The target is a toxin from Alphaproteobacteria, or possibly one domain of it: MAEYRLSERTRADLIDIYDFTESRFGKYQAEAYYAGLIRSFGLLADFPLIGQQVDELAAGYRRFRFQSHLIFYTVQPDHVEIRAILHGAQDIRPQLFD

The starting nanobody, numbered sequentially along its chain: EVQLQASGGGFVQPGGSLRLSCAASGSAFSIEQWGWFRQAPGKEREFVSAIINDPDGESYYADSVKGRFTISRDNSKNTVYLQMNSLRAEDTATYYCAPLDGVSGSSGYNYWGQGTQVTVSS

Modelled complex:
């Protein structure tokens, strides 16, 4: 069975994204966006190599876009670890992954 | 429910090219993420390429096809294409298109329609 796990940072990112989306676009949009992120984690668990390799940002990391955000994850022997969810418009630099 | 039907397969020599098309039956207008997958005899179905319906139109490719295959979307025809260049014998497979959330076990859907056969041989 394919699995995903969320890092502590990702859990915080999800809260921030939900709160921001709700404040700007309302509860319906926030719930739909959150559900889309959750479905993306499932997709990555089933197809771990779908995301683009971004070793230049952090060794072993891959990224996958969902709408305005980038999902960063690593492939582990028995699961994918979702490491961060960052807005695609920000300046994404290696220091964000320390 | 929505099904995406792949077409455009055929026989081609190594180094040749084919363009696959993916057309939806029913109402496919809301599909956000489209994917191409393939399955060779005796092998597991594997990811080939995906295109995301977002402002940037980001595309993804399996390492084995990068630089040779190009996924694209024609919004006027609600159709996704897979341009396959520099074909090799190992590209021989049945090719499927599907909505990405319809091929994940966690989604609860199973959108695998019939595929189109691509055969690369001399």
């Amino acid at each position: 069975m394919a699995e995903y796990r969320l890092s502590e940072r990702t859990r915080a990112d999800l809260i921030d994204i939900y709160d921001f989306t709700e404040s700007r676009f309302g509860k319906y949009q926030a719930e739909a966006y959150y559900a889309g992120l959750i479905r993306s984690f499932g997709l990555l668990a089933d197809f771990p190599l779908i995301g683009q390799q971004v070793d230049e940002l952090a060794a072993g990391y891959r990224r996958f876009r969902f709408q305005s955000h980038l999902i960063f994850y690593t492939v582990q022997p028995d699961h994918v670890e979702i490491r961060a969810i960052l807005h695609g418009a920000q300046d994404i630099r290696p220091q964000l992954f320390d | 429910e929505v099904q995406l039907q792949a077409s455009g397969g055929g026989f081609v020599q190594p180094g040749g090219s084919l363009r696959l098309s993916c057309a939806a039956s029913g109402s496919a207008f809301s599909i956000e993420q489209w994917g191409w997958f393939r399955q060779a005899p005796g092998k597991e179905r594997e990811f080939v390429s995906a295109i995301i319906n977002d402002p940037d139109g980001e595309s993804y490719y399996a390492d084995s096809v990068k630089g040779r295959f190009t996924i694209s979307r024609d919004n006027s025809k609600n159709t996704v294409y897979l341009q396959m260049n520099s074909l090799r014998a190992e590209d021989t497979a049945t090719y499927y298109c599907a909505p990405l959330d319809g091929v994940s076990g966690s989604s609860g859907y199973n959108y695998w329609g019939q595929g189109t056969q691509v055969t690369v041989s001399s």

All structures and binding effects here are computed, not measured.

## Tryptophan in CDR2

What happens with leucine in place of the nanobody's Ile52, glutamate for Asp56, tryptophan for Glu58 and asparagine for Val103? The mutant comes out behind the starting design in the prediction, with no reliable pose. Glu58 forms salt bridges with the toxin's Arg63 and Arg65, which neutral tryptophan cannot replace, though the other mutations may share the blame.

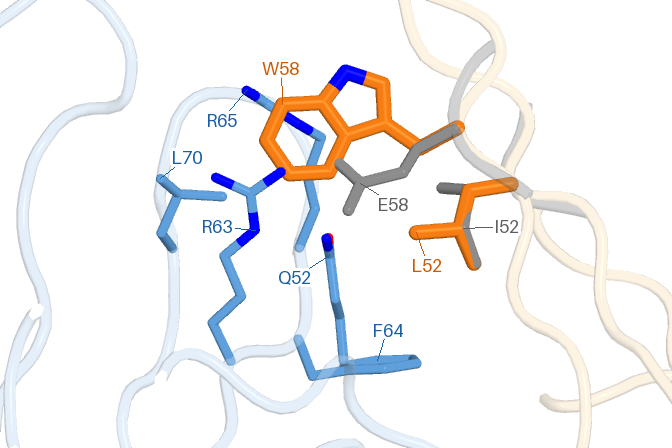
Tryptophan 58 and leucine 52 laid onto the earlier pose near Arg63 and Arg65, with old side chains gray, new ones orange and target residues blue. Only one of the repeated predictions is pictured each time, with dashes for its possible hydrogen bonds; the discussion ignores those that don't recur across predictions.

## Charges in CDR3

What about histidine in place of Asp56, glutamate for Leu100, isoleucine for Val103 and arginine for Ser106? This one lands far behind in the prediction and cannot be placed with confidence. Leu100 rests against the toxin's Leu43 and Ile50, a greasy patch where burying a charge is probably costly.

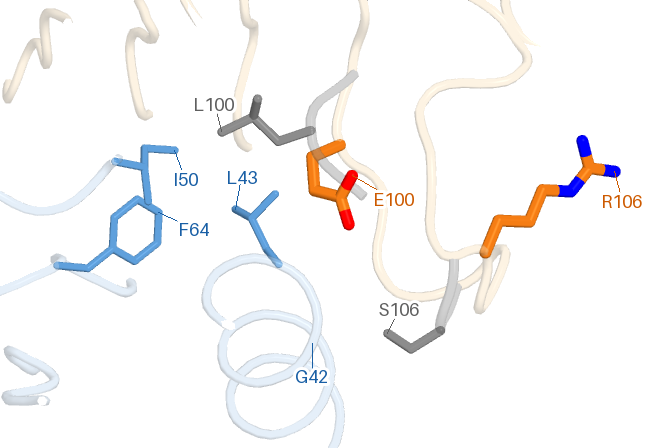
Glutamate 100 and arginine 106 laid onto the earlier pose near the target's Leu43 and Ile50.

## Swapping out acids

How does the nanobody fare with phenylalanine in place of Asp56, tyrosine for Glu58, glutamine for Asp101 and threonine for Ser104? It comes out behind in the prediction, its position uncertain. All three acids lie near toxin arginines, so lost charge complementarity is a plausible cause.

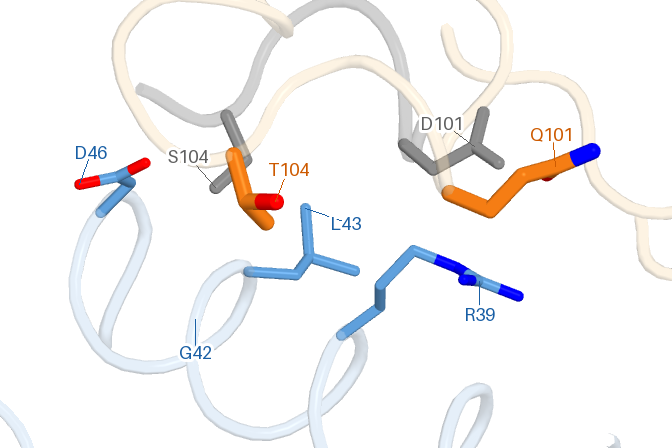
Threonine 104 and glutamine 101 near the target's Arg39, Leu43 and Asp46.

## All three loops

And glutamate in place of Gln33, glycine for Asp54, threonine for Glu58 and glycine for Ser104? The prediction puts this mutant far behind, without a dependable pose. Of the replaced residues, only Glu58 does more than graze the toxin, making its lost salt bridges the leading suspect.

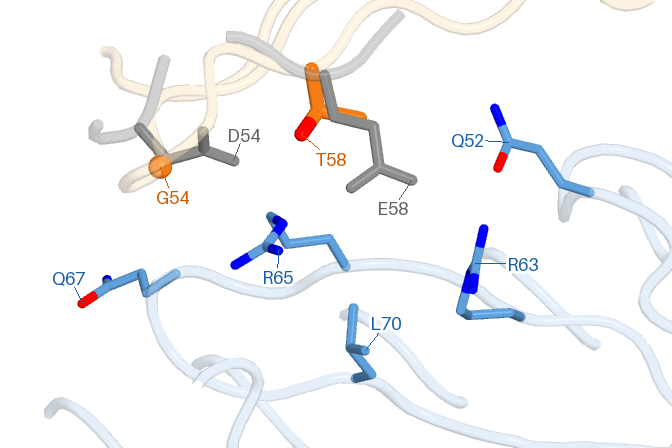
Threonine 58 and glycine 54 near the target's Arg63, Arg65 and Gln67.

## Mostly small residues

What comes of isoleucine in place of Ala28, alanine for both Gly105 and Ser106, and glycine for Asn110? The mutant comes out about level in the prediction and is set aside. Only position 105 holds the toxin steadily, through a backbone hydrogen bond to its Asp46 that alanine preserves.

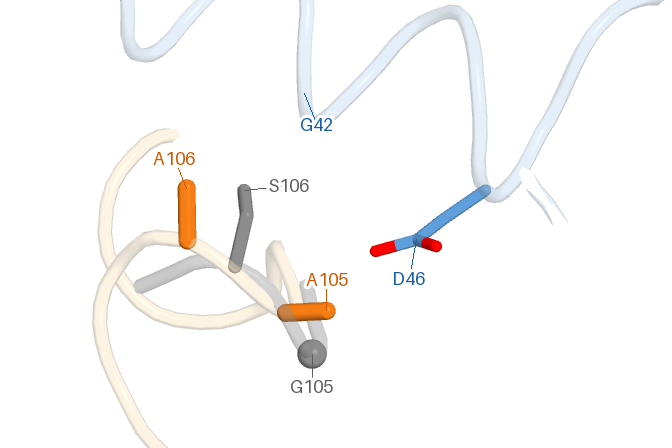
Alanines 105 and 106 near the target's Gly42 and Asp46.

## Proline in CDR2

How about threonine in place of Asp54, leucine for Asp56, proline for Glu58 and alanine for Ser104? This falls far behind in the prediction, and no clear pose emerges. CDR2 gives up its acids facing the toxin's Arg65, and proline may also distort the backbone.

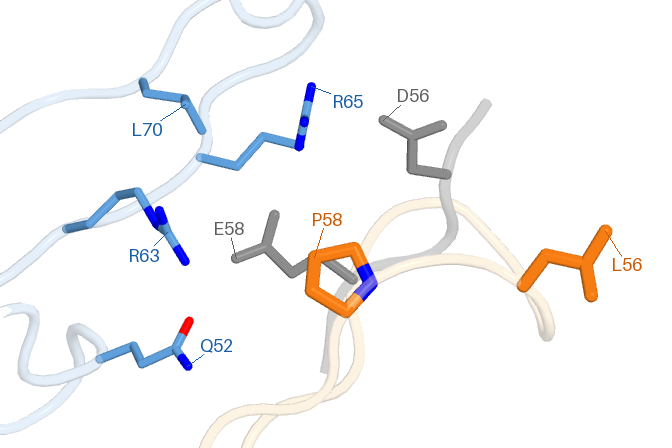
Proline 58 and leucine 56 near the target's Arg63 and Arg65.

## A ring in CDR3

What does tyrosine in place of Leu100 do, alongside serine for Gly105 and glutamate for Ser106? The mutant comes out far behind in the prediction, with its placement unresolved. Tyrosine may be too bulky for leucine's spot against the toxin's Leu43 and Ile50, and the added acid could repel the toxin's Asp46.

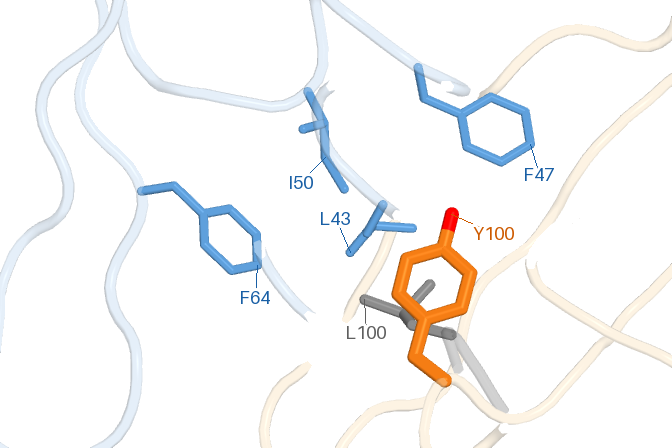
Tyrosine 100 near the target's Leu43, Phe47 and Ile50.

## Neighbors in CDR2

What follows from leucine in place of Ile52, threonine for Asn53 and tyrosine for Asp54? The mutant comes out ahead in the prediction and replaces the starting design as the incumbent. Ile52 and Asp54 only brushed the toxin's Arg65. Now Leu52 packs against its Phe64 and Arg65, Tyr54 against its Gln67, and the nanobody's Pro55 settles on Arg65. Thr53 makes no lasting contact. Fuller packing probably explains the gain, though no single mutation can claim it.

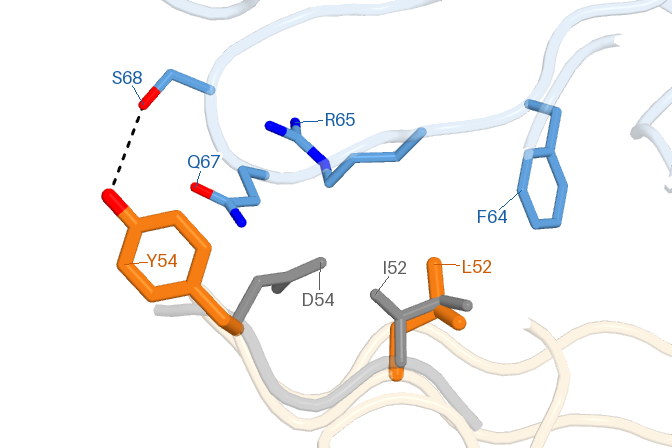
Leucine 52 and tyrosine 54 near the target's Phe64, Arg65 and Gln67.

## Arginine in CDR1

What does arginine in place of Gln33 do alone? It comes out far ahead in the prediction and joins the incumbent. Glutamine merely skimmed the toxin's Phe64, Arg65 and Phe66, whereas arginine hydrogen-bonds to Ser40 on a helix and to the Arg65 backbone on a strand. Its length and hydrogen-bond donors seem to suit that gap. The nanobody's Glu32 also gains a hydrogen bond to the toxin's Gln67, and its Asp101 a salt bridge to the toxin's Arg39.

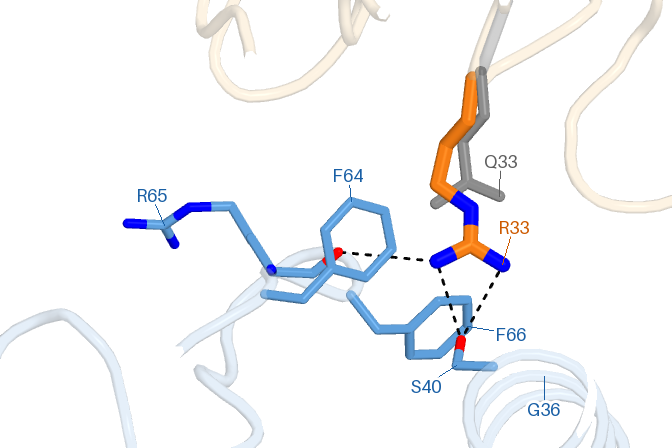
Arginine 33 near the target's Ser40, Arg65 and Phe66.

## A charge reversal

What about leucine in place of Pro55, lysine for Glu58 and serine for Gly105? The mutant ends up far behind the incumbent in the prediction. Leu55 shifts from the toxin's Arg65 to its Gln67, while Lys58 and Ser105 hydrogen-bond to its Gln52 and Asp46, respectively. These apparently cannot repay the lost salt bridge to Arg65. The nanobody's Arg33 also loses its bond to the Arg65 backbone and sits near the toxin's positive Arg39.

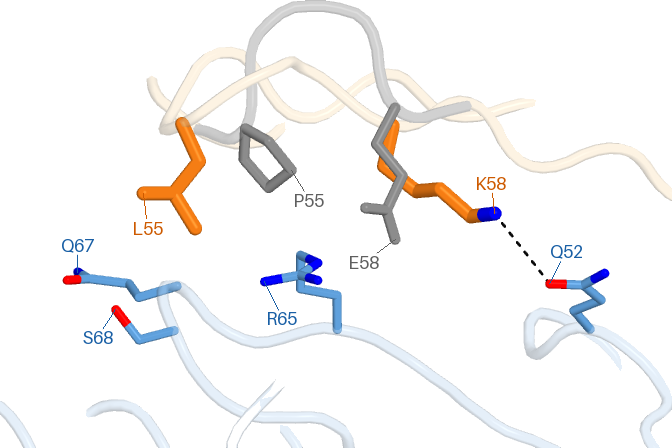
Leucine 55 and lysine 58 near the target's Gln52, Arg65 and Gln67.

## A ring in CDR1

Does tyrosine in place of Ile31 matter? It comes out behind in the prediction. Neither residue touches the toxin consistently, so the contacts do not explain the loss.

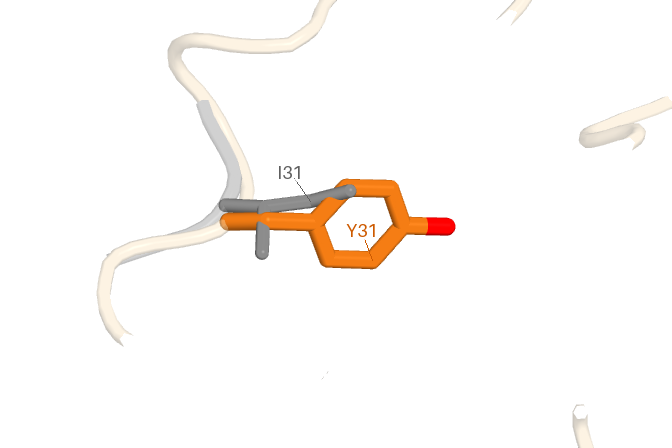
Tyrosine 31, with no target residue close enough to draw.

## Threonines and a tyrosine

What happens with threonine in place of both Glu32 and Tyr54, plus tyrosine for Glu58? The prediction leaves this mutant far behind. Both threonines let go of the toxin's Gln67, and the nanobody's Arg33 and Pro55 lose contacts with its Arg65. Tyr58 still leans on Arg65 but cannot form a salt bridge, suggesting that packing there is no substitute for charge.

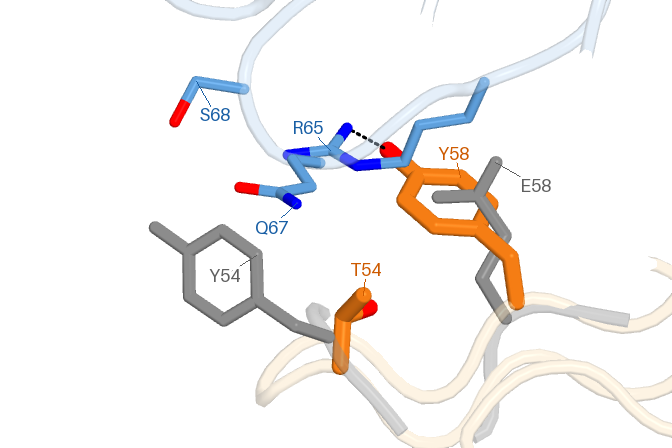
Tyrosine 58 and threonine 54 near the target's Arg65 and Gln67.

## Larger residues in CDR3

How does tyrosine in place of Leu100 fare with isoleucine for Val103 and glutamine for Ser106? The mutant comes out far behind in the prediction, lacking a trustworthy pose. Among these residues only Leu100 packs firmly, against the toxin's Leu43, so an oversized ring is again a likely culprit.

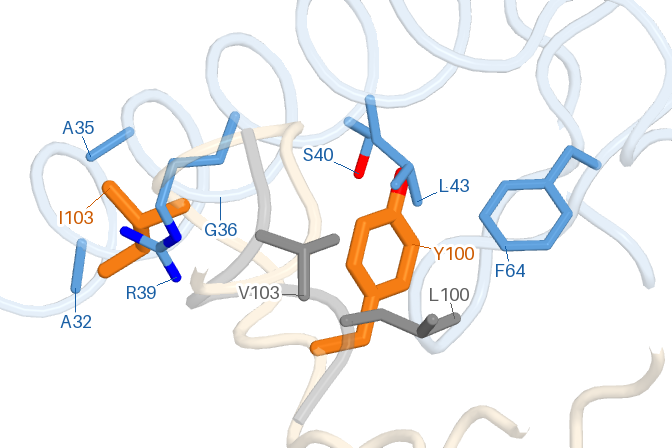
Tyrosine 100 and isoleucine 103 laid onto the earlier pose near the target's Arg39 and Leu43.

## An amide and two rings

And asparagine in place of Arg33, tyrosine for Leu52 and phenylalanine for Val103? This trails far behind in the prediction, and the nanobody shifts on the toxin. Asn33, probably too short, loses arginine's hydrogen bonds. Tyr52 moves from the toxin's Arg65 to its Phe64, and Phe103 gains a backbone hydrogen bond to its Arg39. The nanobody's Glu32, Glu58 and Tyr60 all lose contacts.

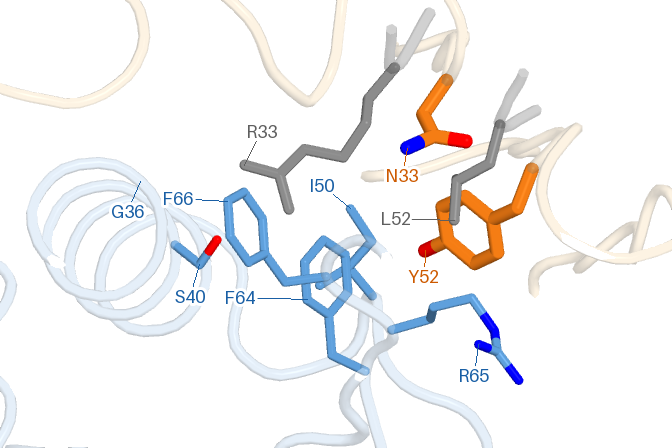
Asparagine 33 and tyrosine 52 near the target's Ser40, Phe64 and Arg65.

## Histidine in CDR3

What does histidine in place of Gly105 do by itself? It comes out roughly even in the prediction and is not kept. The backbone bond to the toxin's Asp46 persists, but the ring adds no steady contact. Elsewhere, the nanobody's Trp112 gains packing on the toxin's Phe47, while its Glu32 and Arg33 lose their bonds to Gln67 and Arg65.

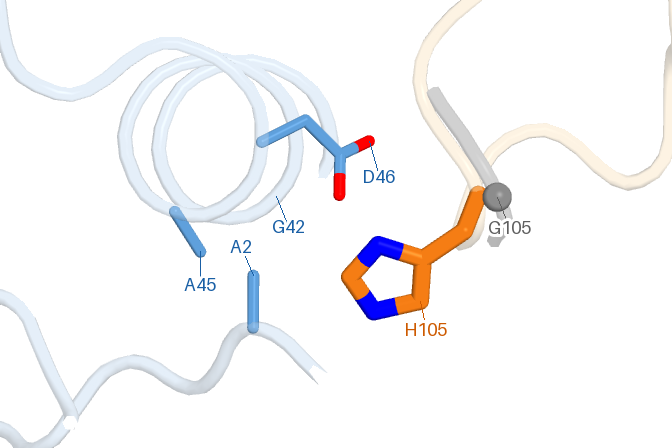
Histidine 105 near the target's Ala45 and Asp46.

## Histidine with company

What if histidine in place of Gly105 comes with valine for Gly57, glycine for Ser104 and alanine for Ser106? The mutant comes out ahead in the prediction and becomes the incumbent. His105 keeps the backbone bond to the toxin's Asp46, and now also packs against it and hydrogen-bonds through its side chain. Gly104 and Ala106 touch only lightly, but their smaller size may let the ring settle.

Val57 makes no steady contact, yet CDR2 adjusts: Leu52 regains the toxin's Phe64, Tyr54's backbone bonds to its Arg65, and Pro55 moves to its Gln67. Glu32 and Arg33 lose the same bonds as with histidine alone, so the credit belongs to the combination.

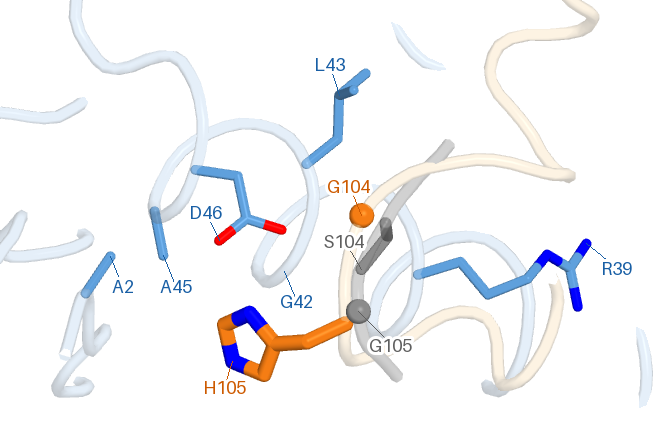
Histidine 105 and glycine 104 near the target's Gly42 and Asp46.

## Threonine in CDR3

What about threonine in place of Gly104? The prediction has it about level, so the incumbent stays. Glycine only grazed the toxin's Asp46, while threonine packs against its Gly42 and Leu43. Extra contact brings no predicted benefit here, and glycine appears dispensable.

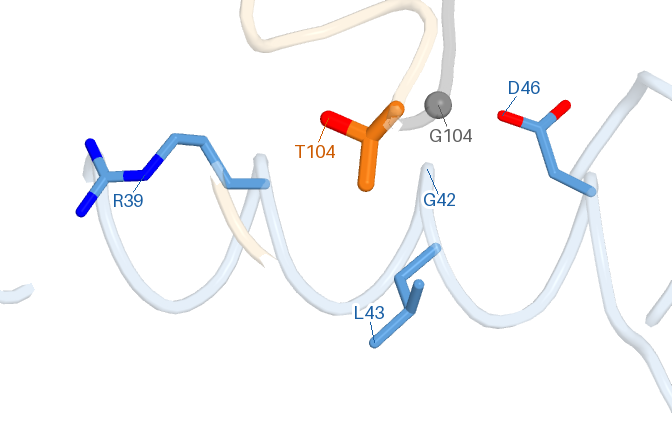
Threonine 104 near the target's Gly42 and Leu43.

## What this target wants

The best design comes out far ahead of the start in the prediction, with a confidently modelled interface. It carries the new Arg33, Leu52, Thr53, Tyr54, Val57, Gly104, His105 and Ala106: EVQLQASGGGFVQPGGSLRLSCAASGSAFSIERWGWFRQAPGKEREFVSAILTYPDVESYYADSVKGRFTISRDNSKNTVYLQMNSLRAEDTATYYCAPLDGVGHASGYNYWGQGTQVTVSS

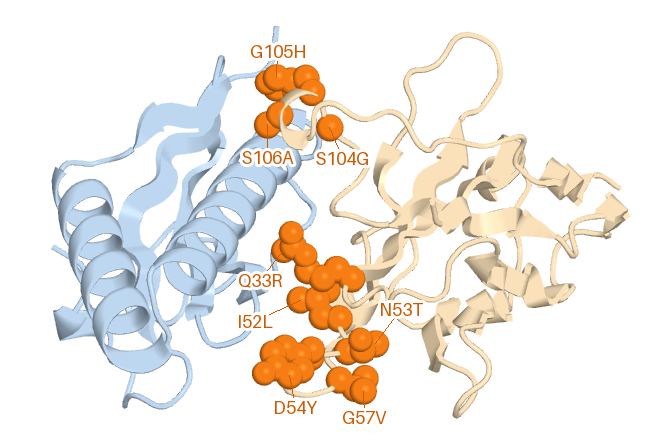
The final complex, with the target pale blue, the binder pale orange and side chains that differ from the start as orange spheres.

The predictions favor a long hydrogen-bond donor at nanobody position 33, where arginine reaches the toxin's Ser40 and Phe66 and gives the clearest individual gain. They favor acids facing the toxin's arginines: Glu58 for Arg63 and Arg65, and Asp101 for Arg39. His105 suits the toxin's Asp46, but comes out ahead only with accompanying mutations.

Packing supplies the rest. The nanobody's Leu52, Tyr54, Pro55 and Tyr60 cover the toxin's Phe64 to Gln67 stretch, and its Leu100 meets the toxin's Leu43. Framework residues Phe37, Phe47 and Trp112, never varied here, press on the toxin's own Phe47.

The predictions argue against tyrosine at 31, shortening Arg33, replacing Glu58, and putting an acid or a large ring at 100. The last three warnings come from combined mutations, but every mutant that replaces Glu58 or Leu100 comes out behind.